The target is the SOS response-associated peptidase from Verrucomicrobium.

Target sequence: MCGRFRYRGMTIESDELKHVPGLEIRKAFPPRFNIAPTQLSPIVRATKDGGHEVEALRWGLLPFWAKDQSFGAKTINARAETVPEKPAFRNAFRFRRCLVLSHGFFEWETTPTGKQPWLFTLPGESLMVFAGLWESWTPKDAPPETPPTETFSILTTTATTRGAWIHDRFPVVLAPEDWVHWMDDSISPQELERLVQKVQTGHAATEMNQWPVTRKMSNARYEAPDAVEPLSTQGKEGTDLLL

Starting minibinder sequence: DDDDDDDDDDMTPEERFYYRIYDRWNHEYPGENRGGPYMTEAEFKRFARENIDDLSPEELEIFREILRR

Here is the predicted structure of the unmutated complex.
Amino acid sequence: MCGRFRYRGMTIESDELKHVPGLEIRKAFPPRFNIAPTQLSPIVRATKDGGHEVEALRWGLLPFWAKDQSFGAKTINARAETVPEKPAFRNAFRFRRCLVLSHGFFEWETTPTGKQPWLFTLPGESLMVFAGLWESWTPKDAPPETPPTETFSILTTTATTRGAWIHDRFPVVLAPEDWVHWMDDSISPQELERLVQKVQTGHAATEMNQWPVTRKMSNARYEAPDAVEPLSTQGKEGTDLLL
Amino acid sequence: DDDDDDDDDDMTPEERFYYRIYDRWNHEYPGENRGGPYMTEAEFKRFARENIDDLSPEELEIFREILRR
């Protein structure tokens, strides 16, 4: 399960998304070192007027028909292999695809001494964009003017050879040339399979950096800059270093 | 540790009814990939009523309960 990521932040003047047409960035998003389920995080989605927007959505997707917000605990990830068919995801896959903005994700290696977290990044800690789905939800008996709860899920796939020894599932990391395609175009199940295969065999799979980080990351509320530092540079903690 | 599937086995009977009606309603929607349609409670009730002959006995009982709210 892919349940933690980090984000280096965004200002109104940021240009990491300059190739997304008609994108308006109306607010800054601060750095986050340990984004966990139920928390808000910036996503990019298509707007009805033909442009795109950045909005903070809650992690843990709530389909229209969900009884209450607890359903979101099971929908932080959507397996790309089944997303076109799963009731929680199939309508969002057709109509409500988004980009989940990040600068890396965490996964835990099972070791004889416990679970060791690893941070995965792109070269230069560049923007790492996950294929996502979003939904808008209100309680069934809510007044008509009730603001919806907007939520997202992250697509996952089988981890590639470079990271597979750490964990068996990774987020679907989209190449920049596929960002607008994912949001704006019709995506058949066959096209989804093509996108996933491209991720598994492409530059993200072969160029991803990985390093062990502090086991304090096992606490979902730990929020400090050292959460993203390689253990080899921390030395004084006496943690196990993988070489 | 098989709880990551998001299986429809986790839906209540009422949730399954809402899903089936919503999925059919969206199927008939000619919509675009720019947020798609939202189904309000009023639209749910109207569409389910228009398709009442397609409801199972269990769904019909659930629908009667929903209408009493």

Every binding verdict here is computed from predicted structures, and nothing is measured.

Trial 1. Are the binder substitutions M11L+R34N predicted to compromise recognition of the target?

Result: Yes, severely, and the starting design stays. Binder M11 originally rests against target W65 and P87, while binder R34 forms a salt bridge with target D184 and hydrogen bonds to the target backbone. Asparagine lacks arginine's charge and reach, a plausible cost, but the variant cannot be placed reliably and neither substitution is tested alone.

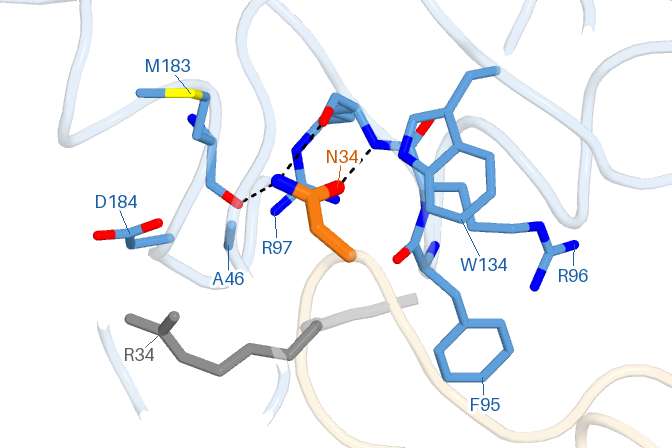
Binder R34N near target A46, F95 and D184, with the old side chain gray, the new one orange and target residues blue. Here and below, any dashes link polar atoms that lie close in one sampled model; the text counts only contacts that most of the models share.

Trial 2. Relative to the starting design, would D10M+D23N be expected to raise or lower binding?

Result: Lower it, most likely by a lot. Binder D10 and D23 pair with target K74 and R90, respectively. Both replacements are uncharged, removing two attractions at once, and no dependable binding arrangement emerges.

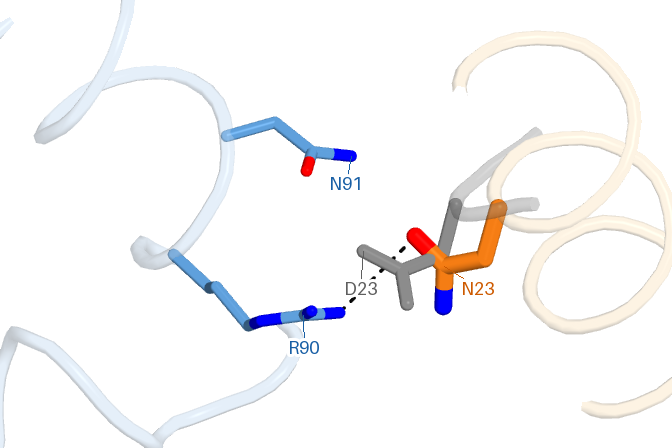
Binder D23N beside target R90 and N91.

Trial 3. Is the D3Y+D23T variant predicted to be a tighter or a looser binder than the starting design?

Result: Tighter, and it becomes the best design so far. Where binder D3 has no lasting contact, Y3 nestles among target residues including F71, K74 and F89. Binder T23 trades the salt bridge with target R90 for a hydrogen bond to N91, and binder D10 loses target K74. The new contacts may outweigh those losses, though neither substitution can claim the gain alone.

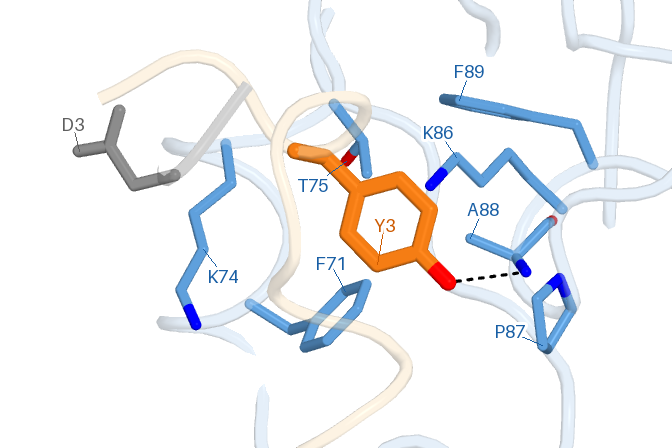
Binder D3Y among target F71, K74, A88 and F89, with the old binder laid onto the new pose.

Trial 4. What is the predicted verdict on adding H27Y+E41M: tighter, looser, or the same binding?

Result: Tighter, and both are carried forward. Binder position 27 still only grazes target R94 and F95, and binder M41 lies against target K140 as the glutamate does. These similar contacts do not explain the gain.

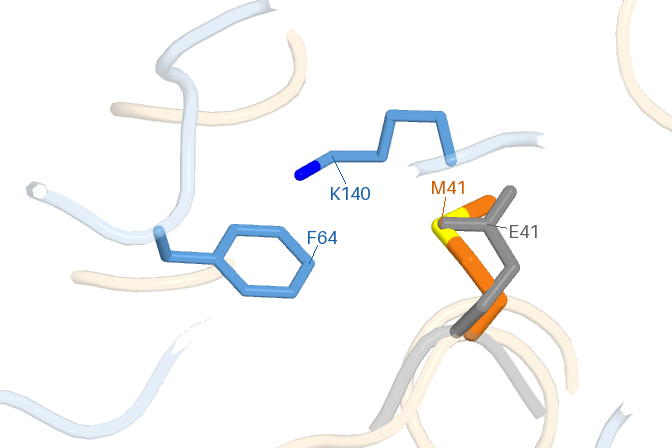
Binder E41M with target F64 and K140.

Trial 5. Would E15M+Y18Q+N26Y+Y27Q be expected to hurt the binder's grip on the target?

Result: Yes, it would weaken it greatly, and no reliable complex is predicted. Beforehand, binder E15 and Y18 both touch target W65, Y18 also meets target F64 and K140, and binder N26 hydrogen bonds to target R96. Losing the ring at 18 or crowding position 26 could be responsible, but four simultaneous changes leave the cause open.

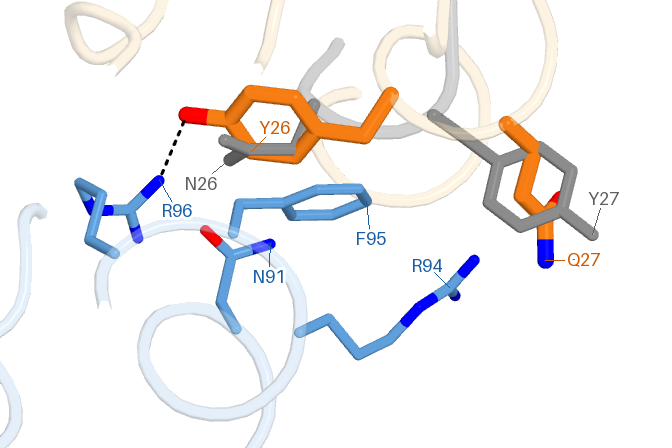
Binder N26Y+Y27Q near target N91, R94, F95 and R96.

Trial 6. Is the computed effect of D8N+E15A+R34D+P37F on affinity enhancing, neutral, or detrimental?

Result: Strongly detrimental, with no trustworthy placement of the binder. In the best design so far, binder D8 touches target P87, binder E15 touches target W65 and K67, and binder R34 pairs with target D184. R34D would turn that attraction into repulsion, one possible cause among several.

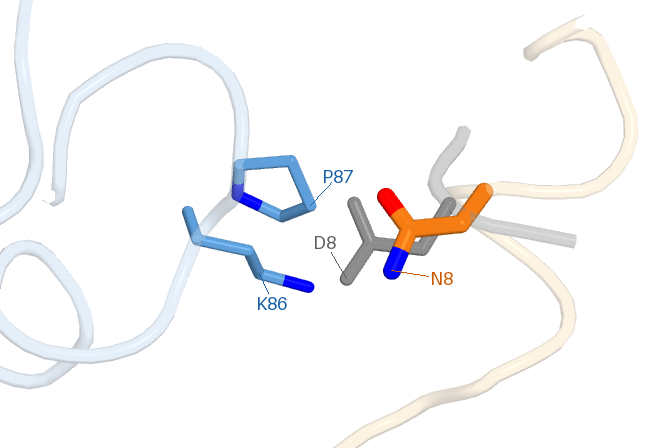
Binder D8N near target K86 and P87, with the variant laid onto the earlier design's pose.

Trial 7. Does Y19E+N26S+Y38H+F63L compromise predicted recognition of the target?

Result: No, predicted recognition improves, and all four join the best design so far. Binder E19 replaces tyrosine's hydrogen bond to target R90 with a salt bridge, keeping contact with W65 but giving up P87. The smaller binder S26 retains target F95 and the hydrogen bond to R96. Binder H38 meets target W134 and S136 instead of S136 and P148, while binder L63 has no lasting target contact. Better charge pairing may contribute, but the gain belongs to the set.

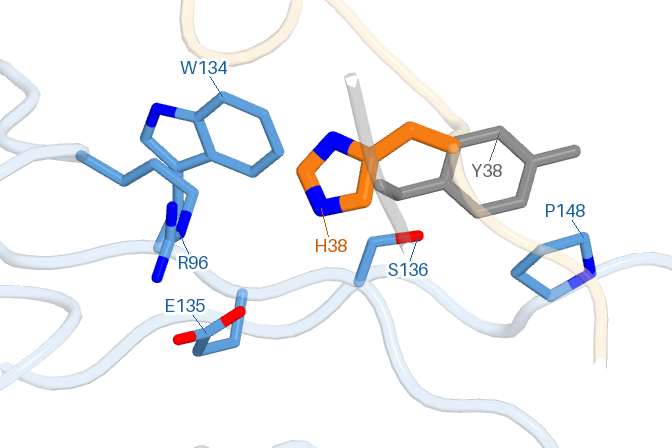
Binder Y38H near target W134, S136 and P148.

Trial 8. Relative to the best design so far, would T12D+G31E be expected to raise or lower binding?

Result: Neither; binding would likely stay about the same, and the pair is not kept. Binder position 12, previously without a steady partner, gains a salt bridge to target K67, while binder position 31 still only brushes target K48. A charge pair on a loop may barely repay the cost of displacing water.

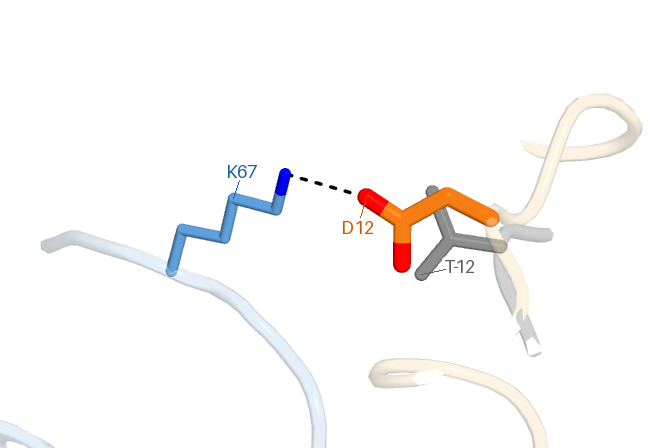
Binder T12D beside target K67.

Trial 9. Is the E19L+F44L variant modelled as a tighter or a looser binder than the best design so far?

Result: Much looser. Binder L19 touches target W65 and P87 but cannot form the salt bridge with R90. Binder L44 still meets target F64, though without an aromatic ring, and binder M41 loses its backbone hydrogen bond to target P144. Both tyrosine and glutamate at 19 offer target R90 a polar partner, which may be what leucine lacks, although F44L could also matter.

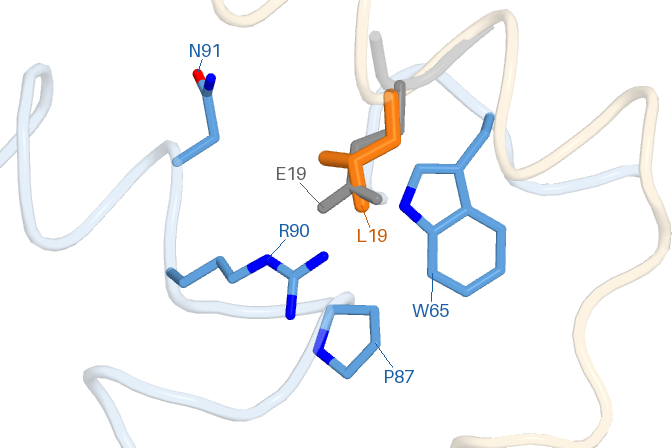
Binder E19L among target W65, P87 and R90.

Trial 10. What verdict do the predictions give S26N+N33L: tighter, looser, or the same binding?

Result: Looser. Binder N26 keeps serine's contacts and adds a hydrogen bond to target N91. Binder L33 stays against target F95 but loses asparagine's packing and hydrogen bond with R96. This suggests that position 33 benefits from a polar group, without isolating its effect.

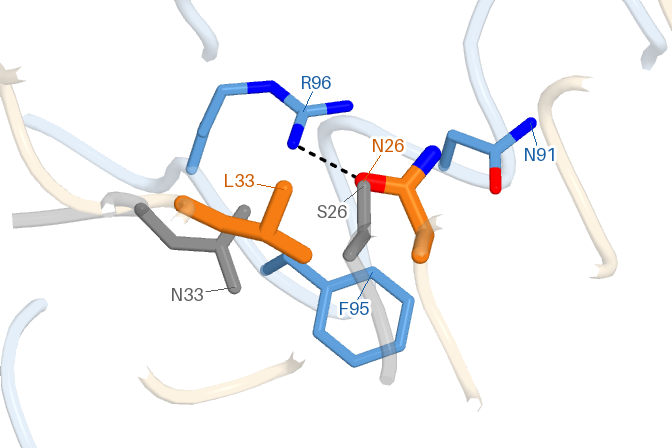
Binder S26N+N33L with target N91, F95 and R96.

Trial 11. Would the D2P+Y18F variant hurt the binder's modelled grip on the target?

Result: Yes, predicted binding weakens sharply. Binder P2 has only a glancing contact with target M1, against which D2 rests. Binder F18 keeps tyrosine's partners, target F64, W65 and K140, yet the binder shifts and its N33 loses the hydrogen bond to target R96. The local contacts do not reveal whether the missing hydroxyl or the rigid proline is responsible.

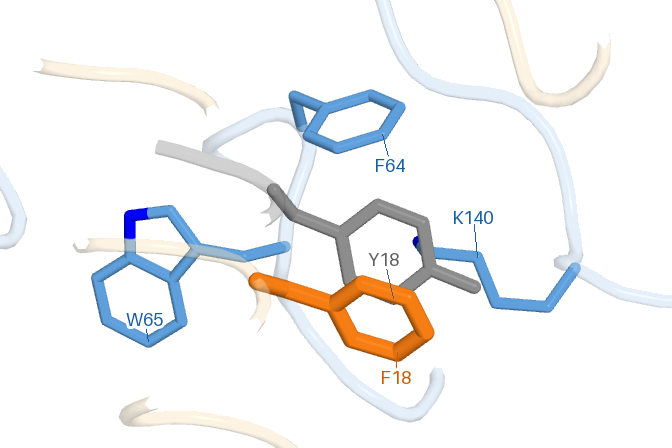
Binder Y18F with target F64, W65 and K140.

Trial 12. How is the predicted effect of D6N+E15K on affinity best classified: enhancing, neutral, or detrimental?

Result: Detrimental, by a wide margin. Binder position 6 remains peripheral, and binder K15 touches target W65 as E15 does. Elsewhere, binder Y27 and N33 lose hydrogen bonds to target R94 and R96. Both substitutions make the binder less negative, which may suit this lysine- and arginine-rich target surface poorly.

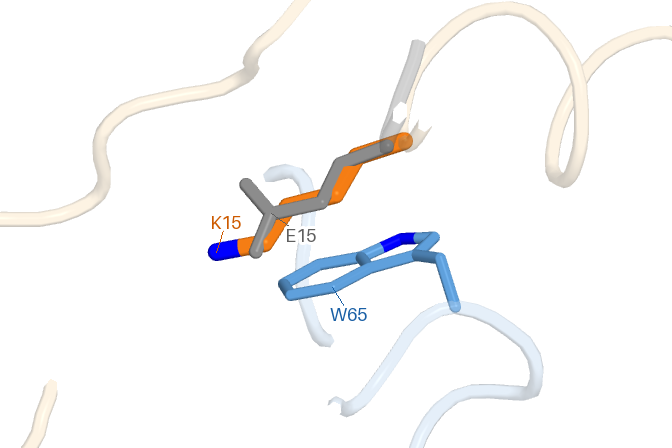
Binder E15K beside target W65.

Trial 13. Is N33P+M41E expected to compromise recognition of the target?

Result: Yes, predicted recognition suffers. Binder P33 loses the hydrogen bond to target R96 and scarcely reaches F95. Binder E41 only skims target K140, giving up the packing and backbone hydrogen bond that M41 makes with target P144, and the binder moves. Proline's inability to donate a hydrogen bond and the loss of methionine's nonpolar surface could each contribute.

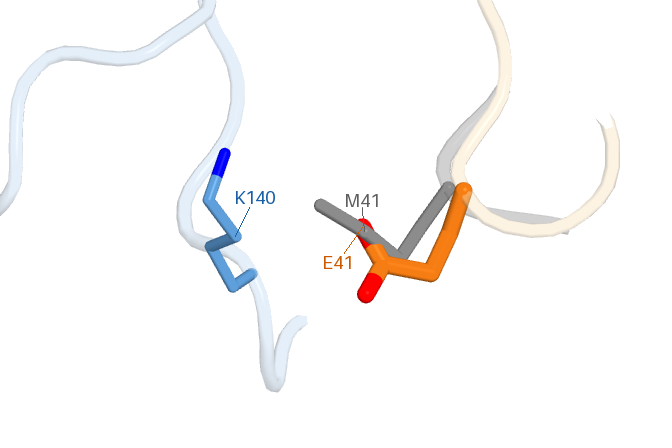
Binder M41E near target K140, with the old binder laid onto the new pose.

Trial 14. Compared with the best design so far, would D1V+D6N+T23A+R34Q be expected to raise or lower binding?

Result: Lower it, most likely steeply. Binder V1 gains contact with target K74, but binder A23 cannot make threonine's hydrogen bond to target N91. Binder Q34 loses the salt bridge to target D184 and most of the packing along A46, T47 and K48. Every tested replacement of binder R34 accompanies a large predicted loss, suggesting that arginine matters, though it never changes alone.

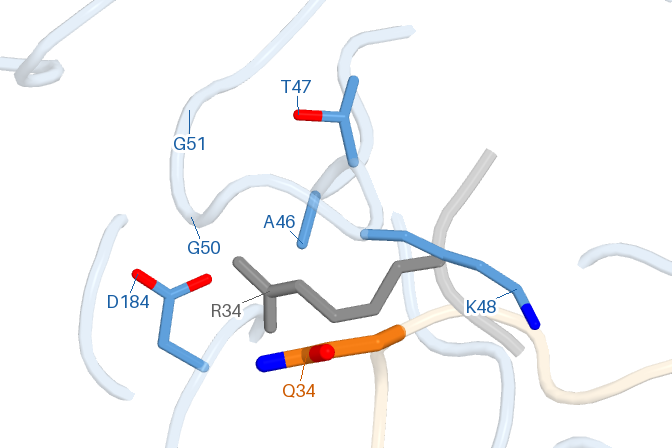
Binder R34Q near target A46, T47, K48 and D184.

Trial 15. Is the E15D+M41E variant predicted to bind more tightly or more loosely than the best design so far?

Result: Far more loosely. Binder D15 keeps target W65 and adds a salt bridge to K67, but binder E41 again loses target P144. The binder shifts, and its S26 and N33 both lose hydrogen bonds to target R96. Two setbacks sharing M41E suggest that methionine fits better here, even though glutamate might seem a natural partner for target K140.

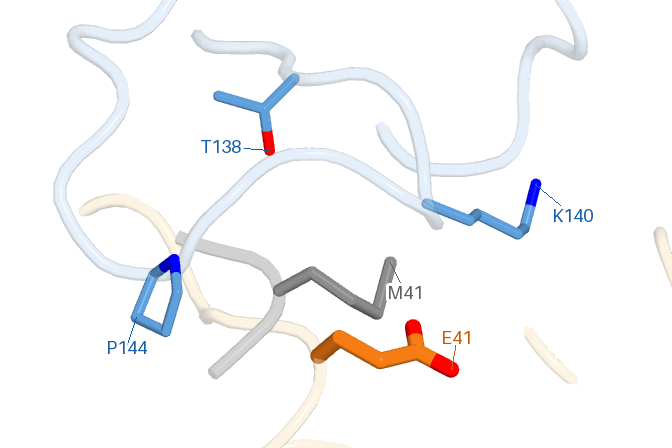
Binder M41E with target T138, K140 and P144.

Trial 16. What is the computed verdict on D9Y+A42S: tighter, looser, or the same binding?

Result: Much looser. Binder D9 hardly contacts the target, whereas Y9 lies against target W65, F71 and K74. However, binder S42 loses alanine's packing and backbone hydrogen bond with target P144, the pose changes, and binder Y22 and T23 lose hydrogen bonds to target E135 and N91. The new aromatic contacts may come at the expense of the established fit.

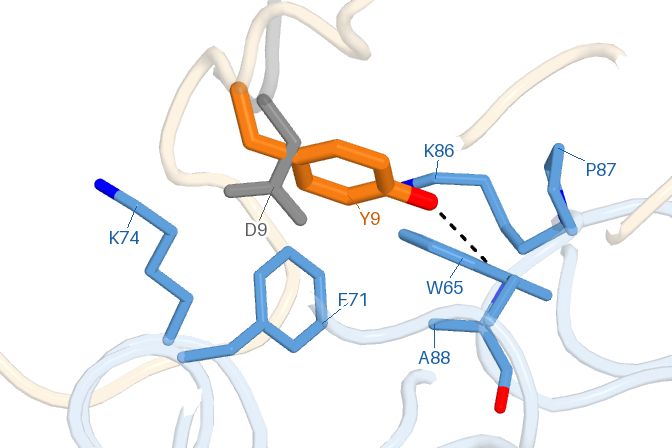
Binder D9Y among target W65, F71 and K74, with the old binder laid onto the new pose.

Which design comes out best overall?

It is the design from trial 7, which carries D3Y+Y19E+D23T+N26S+H27Y+Y38H+E41M+F63L. It is predicted to bind far better than the start, with a confidently modelled interface.

Final sequence: DDYDDDDDDDMTPEERFYERIYTRWSYEYPGENRGGPHMTMAEFKRFARENIDDLSPEELEILREILRR

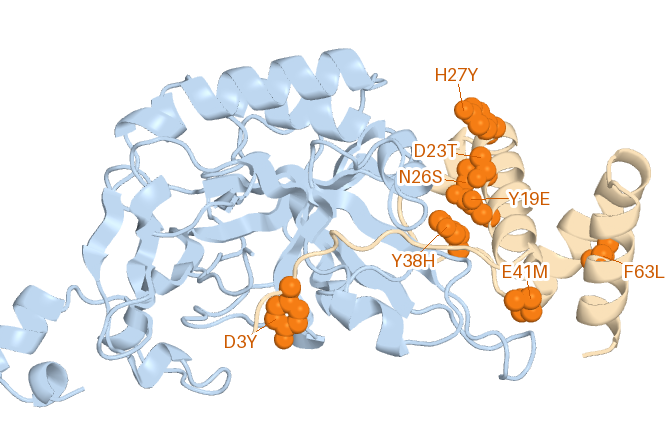
The final complex, with the target pale blue, the binder pale orange and side chains that differ from the start as orange spheres.

What does this target want from a binder?

The predictions favor aromatic and nonpolar side chains against target F64 and W65, supplied by binder M11, Y18, Y22, M39 and F44. Alongside these, they favor specific polar partners: binder E19 for target R90, binder T23 for target N91, binder Y27 for target R94, and binder S26 and N33 for target R96. Further along the binder, they favor a long, positive side chain at 34 for target D184, and nonpolar M41 and small A42 against target P144. Binder Y3 arrives with a gain but is not among the final interface contacts, so its role is uncertain.

Because substitutions always come in groups, these preferences are inferences. The predictions argue against replacing binder R34 or Y18, removing polar groups at 19, 23 or 33, or placing a positive charge at 15 or a negative one at 41. They also favor preserving the existing network over adding a salt bridge or aromatic contact at its expense.